User: How can a nanobody grip a mostly helical surface where leucine, valine and methionine side chains lie among charged ones? It has to cover the greasy parts while leaving the polar groups with water or a partner. The target is a transcriptional regulator of the Spx/MgsR family.

Target sequence: MRIYYYPACGTCKKALKWLDENKIGYEKRHIVEANLTVKEVEDIYKKSGLPIQKMFNTSGRVYKELNLKEKLKDMTEKEKLELLASDGMLLKRPILVNRTFALIGFKEDEYREKLL

Starting nanobody: QVQLVESGGGVVQPGRSLRLSCAASGFTISSAYMGWYRQAPGKQRELVASILVVLGFTNYADSVKGRFTISRDNSKNTMYLQMNSLKPEDTAVYYCAKFLSYLNPDLVHYWGQGTQVTVSS

Advisor: The structures and outcomes here are all computed predictions about the interface, and none is measured. Numbering runs sequentially along each chain, without an antibody scheme. Every swap is in the nanobody, and each variant is compared with the parent, the best design so far.

User: What does Val54Met do? That CDR2 valine sits against the target's Glu79, Glu82 and Leu83.

Advisor: The variant ranks far lower, and no reliable bound arrangement emerges. A short, branched side chain probably fits against this helix in a way that long, flexible methionine cannot.

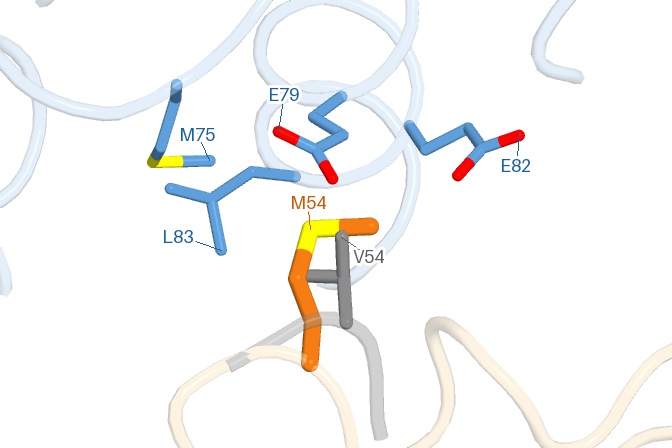
Val54Met is shown with the old side chain gray, the new one orange, and target residues Met75, Glu79, Glu82 and Leu83 blue. These views use one predicted model apiece and draw its polar contacts as dashes; the text goes by what most predictions agree on, which may be fewer bonds.

User: How about Ser31Gly with Leu55Pro? Ser31 in CDR1 touches the target's Glu82, and Leu55 in CDR2 covers its Met75 and Leu83.

Advisor: The pair is predicted to bind much worse, with no trustworthy placement on the target. Proline may distort CDR2 and give up leucine's hydrophobic cover, but this variant cannot separate the two swaps.

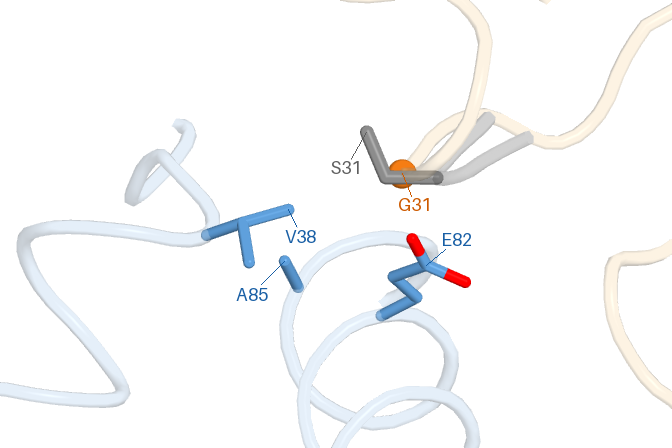
Ser31Gly is shown near target residues Val38, Glu82 and Ala85.

User: And Tyr33Pro with Ser101Thr? Tyr33 in CDR1 grazes the target's Ser86, while Ser101 in CDR3 hydrogen-bonds to its Asp87.

Advisor: The modelled interaction gets far weaker, and the complex is too uncertain to read contacts from. Proline restricts the backbone and removes an amide hydrogen, making it the likelier cause, though neither swap is isolated.

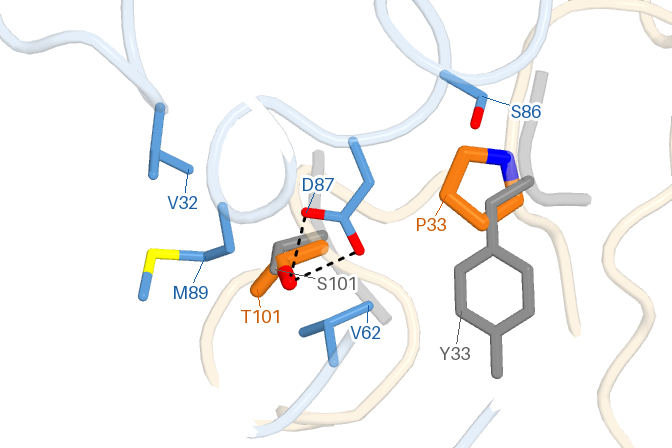
Tyr33Pro and Ser101Thr appear with target residues Val32, Val62, Ser86, Asp87 and Met89.

User: What if Val54Phe puts a ring against the target's Glu79, Glu82 and Leu83?

Advisor: It ranks far below the parent and has no convincing docked position. Together with the methionine result, this suggests that space here is too limited for a larger hydrophobic group.

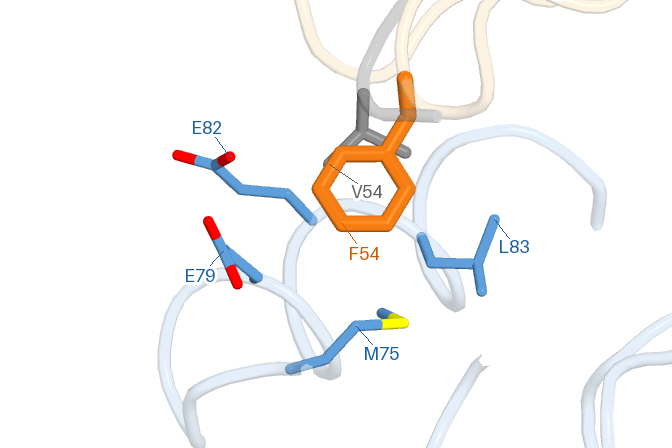
Val54Phe is shown beside target residues Met75, Glu79, Glu82 and Leu83.

User: His109 in CDR3 rests against the target's Asn35 and hydrogen-bonds to it. What happens with His109Asp?

Advisor: Predicted binding is about the same, so histidine stays. Aspartate loses the packing but keeps a hydrogen bond to that asparagine, which may be all this position needs to supply.

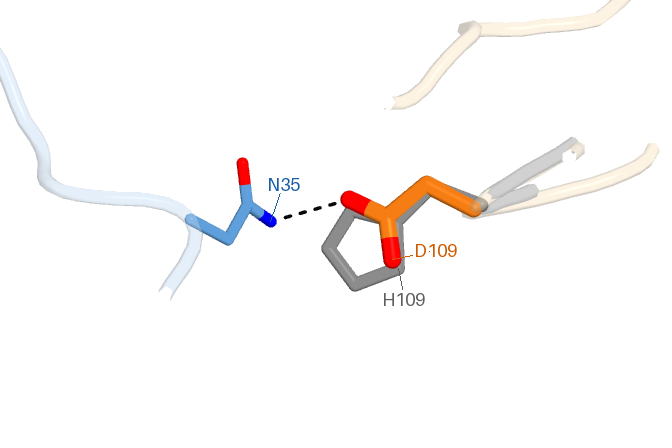
His109Asp is shown with the target's Asn35.

User: What about Leu103His? This CDR3 leucine lies against the target's Arg61 and Val62.

Advisor: The ranking hardly moves, and the parent is unchanged. Histidine touches only the target's Val62, suggesting that leucine's packing against the arginine adds little.

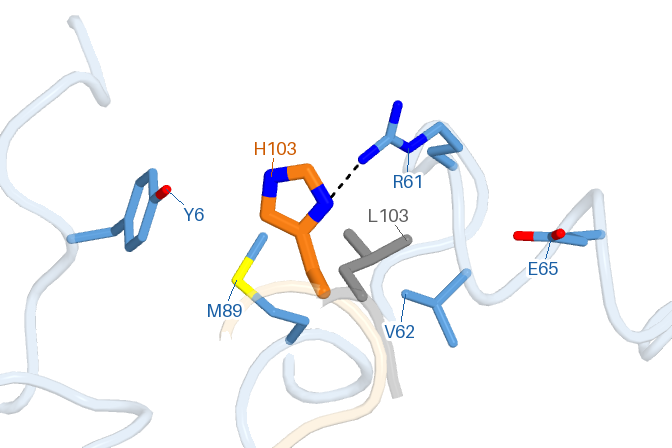
Leu103His appears among target residues including Arg61, Val62 and Glu65.

User: How does Ser31Thr fare, where serine meets the target's Glu82?

Advisor: It is predicted to bind far worse, and its position on the target becomes uncertain. Threonine adds only a methyl group, so the likely explanation is that CDR1 has no room for a branch this close to its backbone.

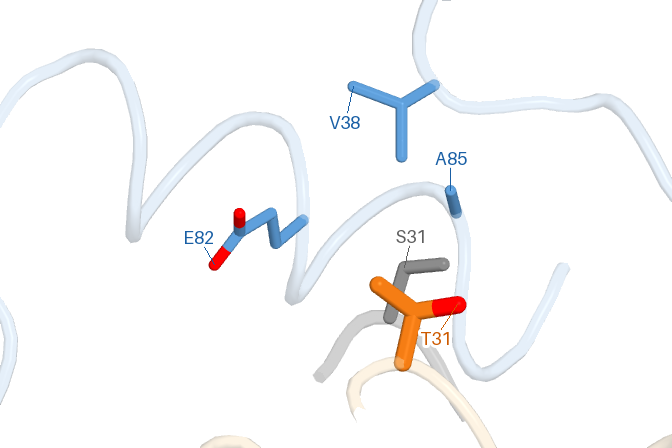
Ser31Thr is shown near target residues Val38, Glu82 and Ala85.

User: Phe57 in CDR2 contacts the target's Leu66 and Lys71. What does Phe57Ile do?

Advisor: The modelled interaction gets stronger, and this variant becomes the parent. Isoleucine keeps the contact with the target's Lys71 and loses the one with Leu66. A smaller side chain may settle more easily beside the lysine, but the contacts alone do not explain the gain.

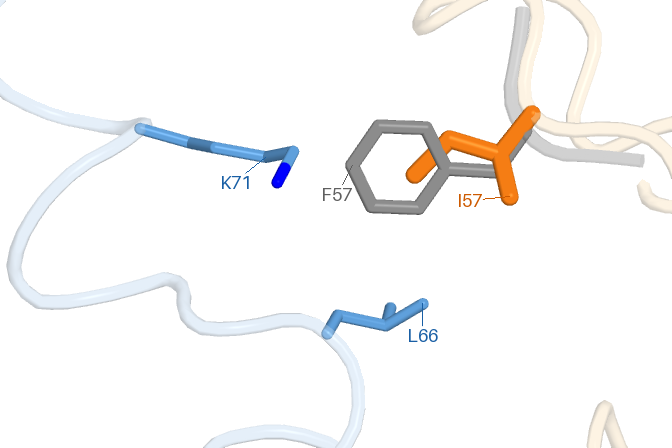
Phe57Ile is shown with target residues Leu66 and Lys71.

User: In this parent, Leu100 in CDR3 leans on the target's Asn35. What about Leu100Tyr?

Advisor: It ranks about level and is not kept. Tyrosine lies against the target's Val32 and Glu33 instead, apparently trading one contact for others of similar worth.

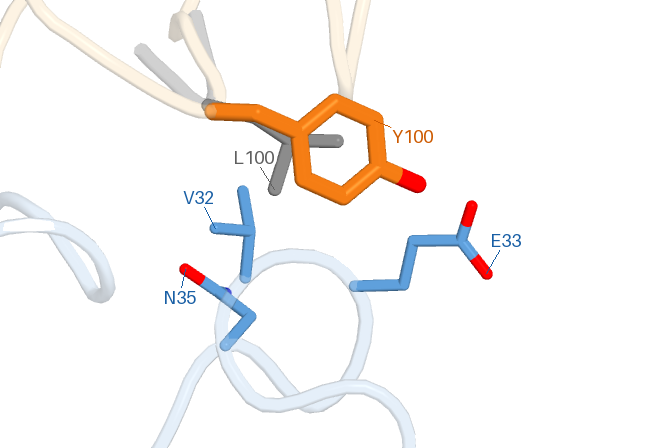
Leu100Tyr appears beside target residues Val32, Glu33 and Asn35.

User: Suppose Leu52Phe comes with Tyr102Phe. Leu52 in CDR2 touches the target's Leu66 and Leu83. Tyr102 in CDR3 covers the target's Val62 and Leu66, with a backbone hydrogen bond to Asp87.

Advisor: Predicted binding is much worse. Both phenylalanines keep those contacts, Phe52 also reaches the target's Ser86, and the binder's Leu55 picks up the target's Leu66. However, the binder loses Ser31's backbone bond to the target's Ser86, Ile57's contact with its Lys71, and His109's hydrogen bond to its Asn35. Extra bulk at position 52 may shift the whole nanobody, although the missing tyrosine hydroxyl could also matter.

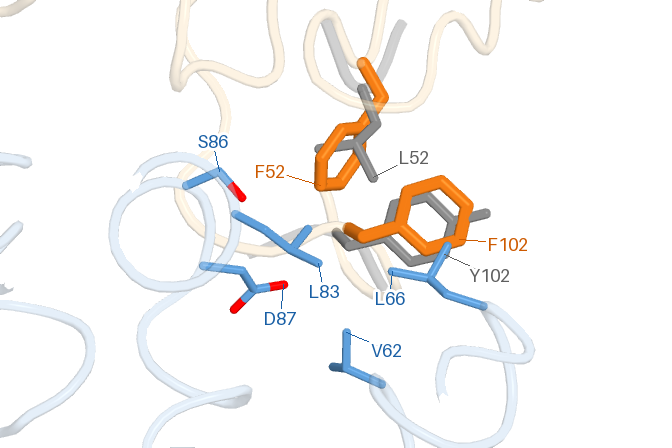
Leu52Phe and Tyr102Phe are shown with target residues Val62, Leu66, Leu83, Ser86 and Asp87.

User: What does Leu52Arg do alone, at that contact with the target's Leu66 and Leu83?

Advisor: The variant falls far down the ranking, without a dependable model of the complex. Burying a charge against two leucines would cost arginine its water and offer little in return, and its length may be a problem too.

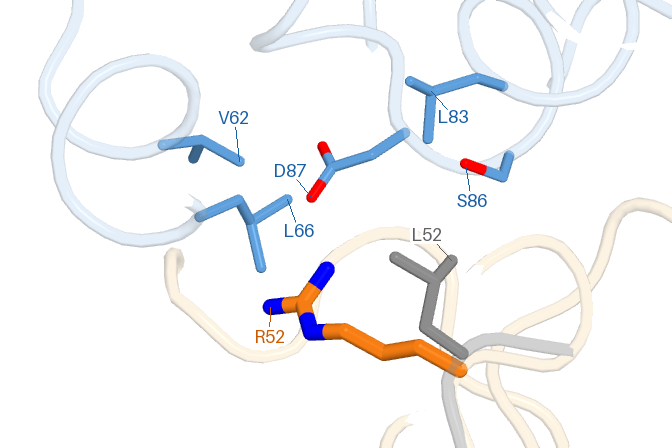
Leu52Arg appears among target residues including Leu66, Leu83 and Asp87.

User: With Ile57 in the parent, how does Val54Phe fare? The valine still meets the target's Glu79, Glu82 and Leu83.

Advisor: Again the modelled interaction is far weaker, with no credible bound arrangement. Trimming the binder's position 57 apparently makes no room for a ring at 54.

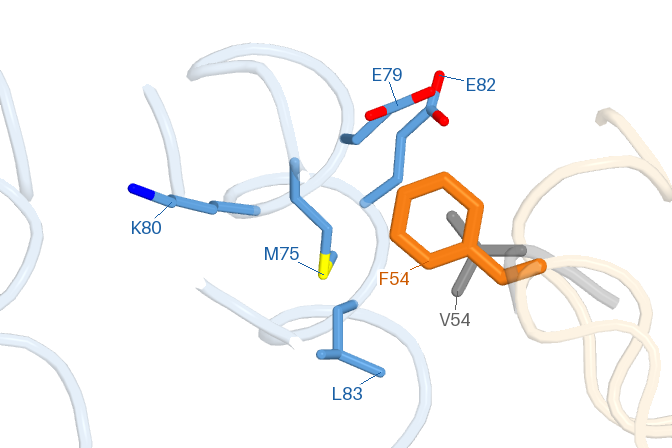
Val54Phe is shown with target residues including Glu79, Glu82 and Leu83.

User: And His109Asp in this parent, where histidine still touches and hydrogen-bonds to the target's Asn35?

Advisor: The rank is again essentially unchanged, and histidine remains. Aspartate preserves the hydrogen bond, consistent with an amide partner that accommodates either polar side chain.

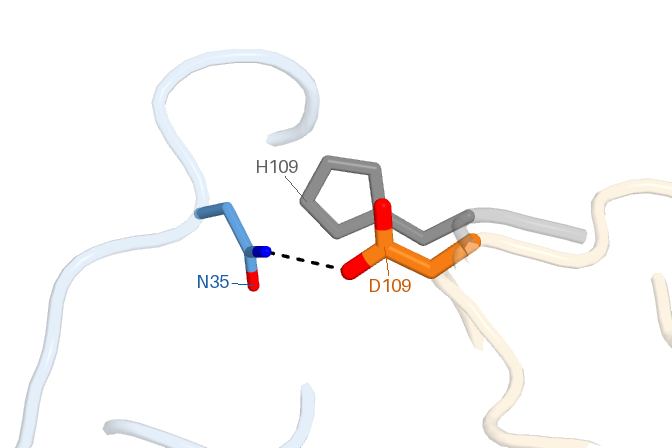
His109Asp appears next to the target's Asn35.

User: What about Ser31Gly with Leu103Ala? Ser31 touches the target's Glu82 and bonds backbone to backbone with its Ser86, while Leu103 rests on the target's Arg61 and Val62.

Advisor: This pair is predicted to bind far better, and both swaps enter the parent. Gly31 keeps the backbone bond and adds another hydrogen bond to the target's Ser86, which the backbone of the binder's Ala32 now bonds to as well. Ala103 uses its backbone to bond to the target's Arg61 and Asp87. Nearby packing shifts, with Leu100 gaining the target's Glu33, while Leu52 and Ile57 lose its Leu83 and Lys71.

Smaller side chains plausibly let the loops approach closely enough for their backbones to bond, though neither swap can take sole credit. Glycine's presence here also points toward proline as the trouble in the earlier pairing with Leu55Pro.

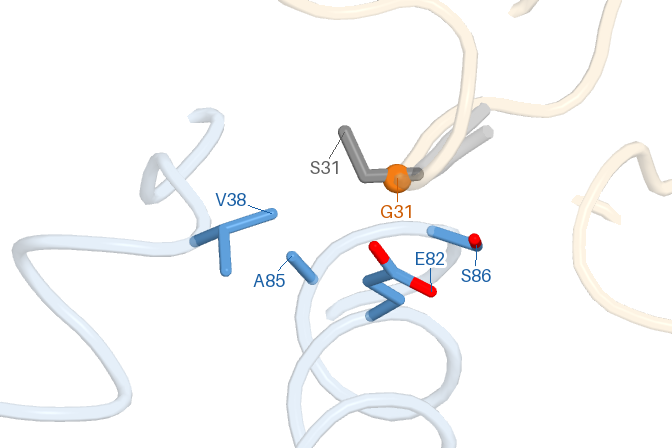
Ser31Gly is shown with target residues Val38, Glu82, Ala85 and Ser86.

User: Phe99 in CDR3 has no consistent contact with the target. What does Phe99Ile do?

Advisor: It ranks higher and is carried forward. Isoleucine only brushes the target's Ser86, but the binder's Leu52 regains the target's Leu83, and the binder's Tyr110 forms a hydrogen bond to the target's Asn35. Meanwhile, the target's Asp87 loses its packing with the binder's Tyr102 and its bond to Ala103. The benefit looks indirect, perhaps through a change in how CDR3 sits.

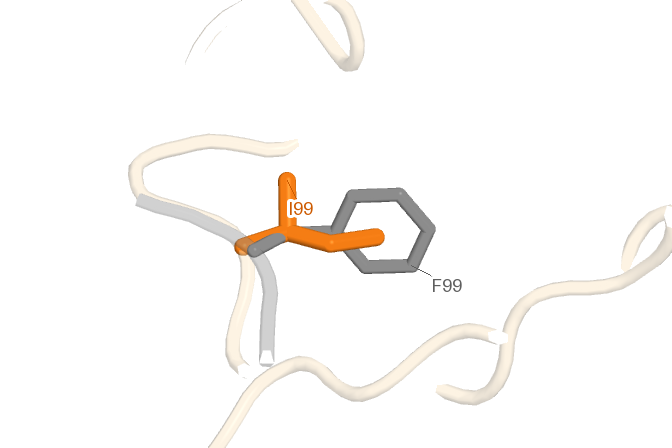
Phe99Ile is shown with no target residue close enough to draw.

User: How about Ala32Thr with Ile57Trp? The backbone of Ala32 bonds to the target's Ser86, and Ile57 touches its Lys71.

Advisor: The modelled interaction weakens, so neither is kept. Thr32 retains the backbone bond, while Trp57 lies on the target's Leu66 instead of Lys71. The binder's Leu100 moves from the target's Val32 and Glu33 to Asn35, which loses its bond to the binder's Tyr110. A penalty for large rings at 57 would fit isoleucine outranking phenylalanine, but threonine may contribute.

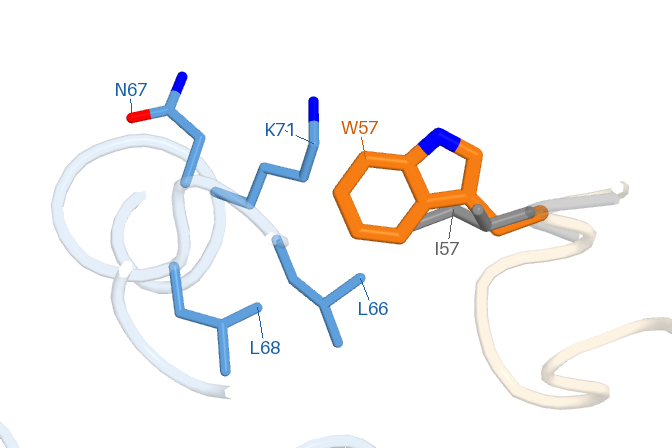
Ile57Trp appears beside target residues Leu66, Asn67, Leu68 and Lys71.

User: What happens with Leu100Lys and Ser101Thr? Leu100 lies against the target's Val32 and Glu33, and Ser101 hydrogen-bonds to its Asp87.

Advisor: Predicted binding improves, making this the parent. Lysine keeps both contacts and adds a salt bridge to the target's Glu33, while threonine preserves the bond to its Asp87. The charge pair is an appealing explanation, since lysine offers both a hydrocarbon stem and a positive tip, but the two swaps are not separated.

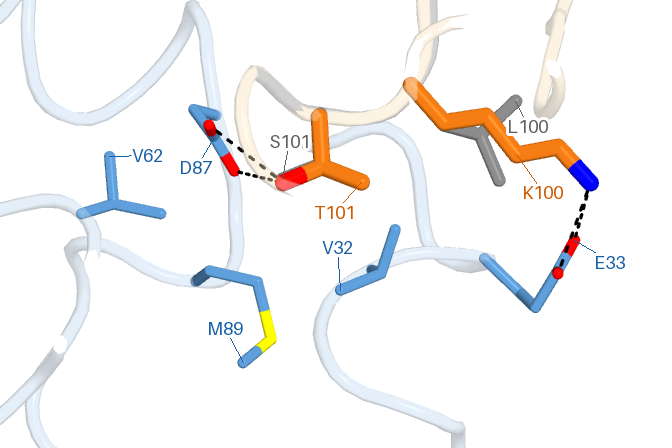
Leu100Lys and Ser101Thr are shown with target residues including Val32, Glu33 and Asp87.

User: And Tyr33Thr, where the tyrosine just skims the target's Ser86?

Advisor: The variant ranks about the same, so tyrosine stays. Thr33 hydrogen-bonds to the backbone of that serine, and the binder's Thr101 gains contacts with the target's Val32 and Met89. The binder's His109 loses its bond to the target's Asn35, so gains and losses may cancel.

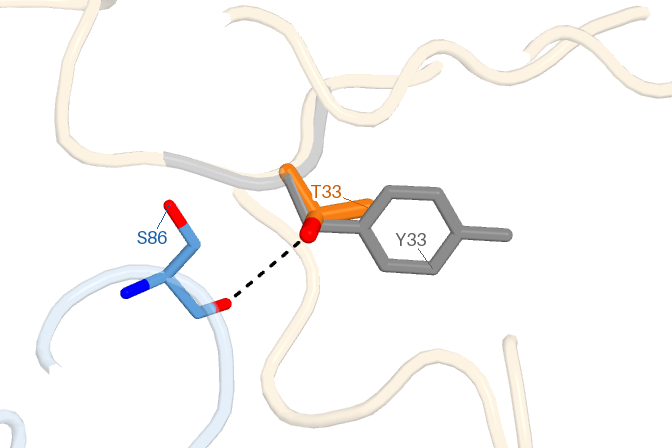
Tyr33Thr is shown beside the target's Ser86.

User: Which design ranks highest overall?

Advisor: It carries Ser31Gly, Phe57Ile, Phe99Ile, Leu100Lys, Ser101Thr and Leu103Ala. It is predicted to bind far better than the start, with a confidently modelled interface.

Final nanobody: QVQLVESGGGVVQPGRSLRLSCAASGFTISGAYMGWYRQAPGKQRELVASILVVLGITNYADSVKGRFTISRDNSKNTMYLQMNSLKPEDTAVYYCAKIKTYANPDLVHYWGQGTQVTVSS

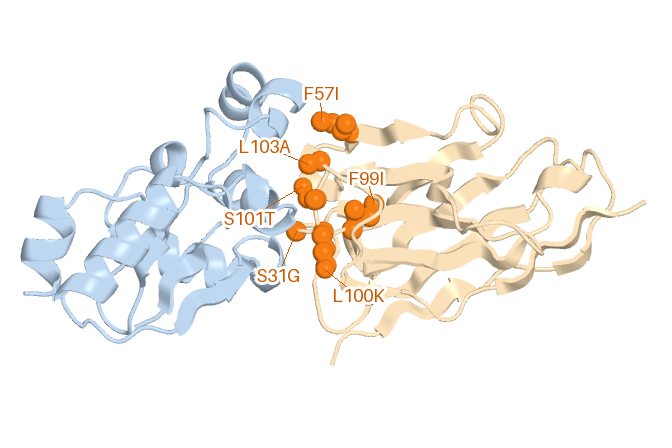
The whole complex is shown with the target pale blue, the binder pale orange, and side chains that differ from the start as orange spheres.

User: So what does this target want from a binder?

Advisor: The predictions favor moderately sized aliphatic side chains in CDR2. The binder's Leu52, Val54 and Leu55 gather around the target's Leu83, and Ile57 meets its Lys71. In CDR1, Ser30 bonds to the target's Glu82, while the small Gly31 and Ala32 offer their backbones to its Ser86.

In CDR3, they favor a positive Lys100 beside the target's Glu33, a hydroxyl at 101 for its Asp87, and Tyr102 over its Val62 and Leu66, with isoleucine at 99 and alanine sufficient at 103. The binder's Lys98, His109 and Tyr110 supply polar partners for the target's Asn35.

The predictions argue against larger side chains at binder position 54, arginine at 52 and threonine at 31. Prolines at 33 and 55 and added rings at 52 and 57 also look best avoided, although that evidence comes mostly from paired swaps.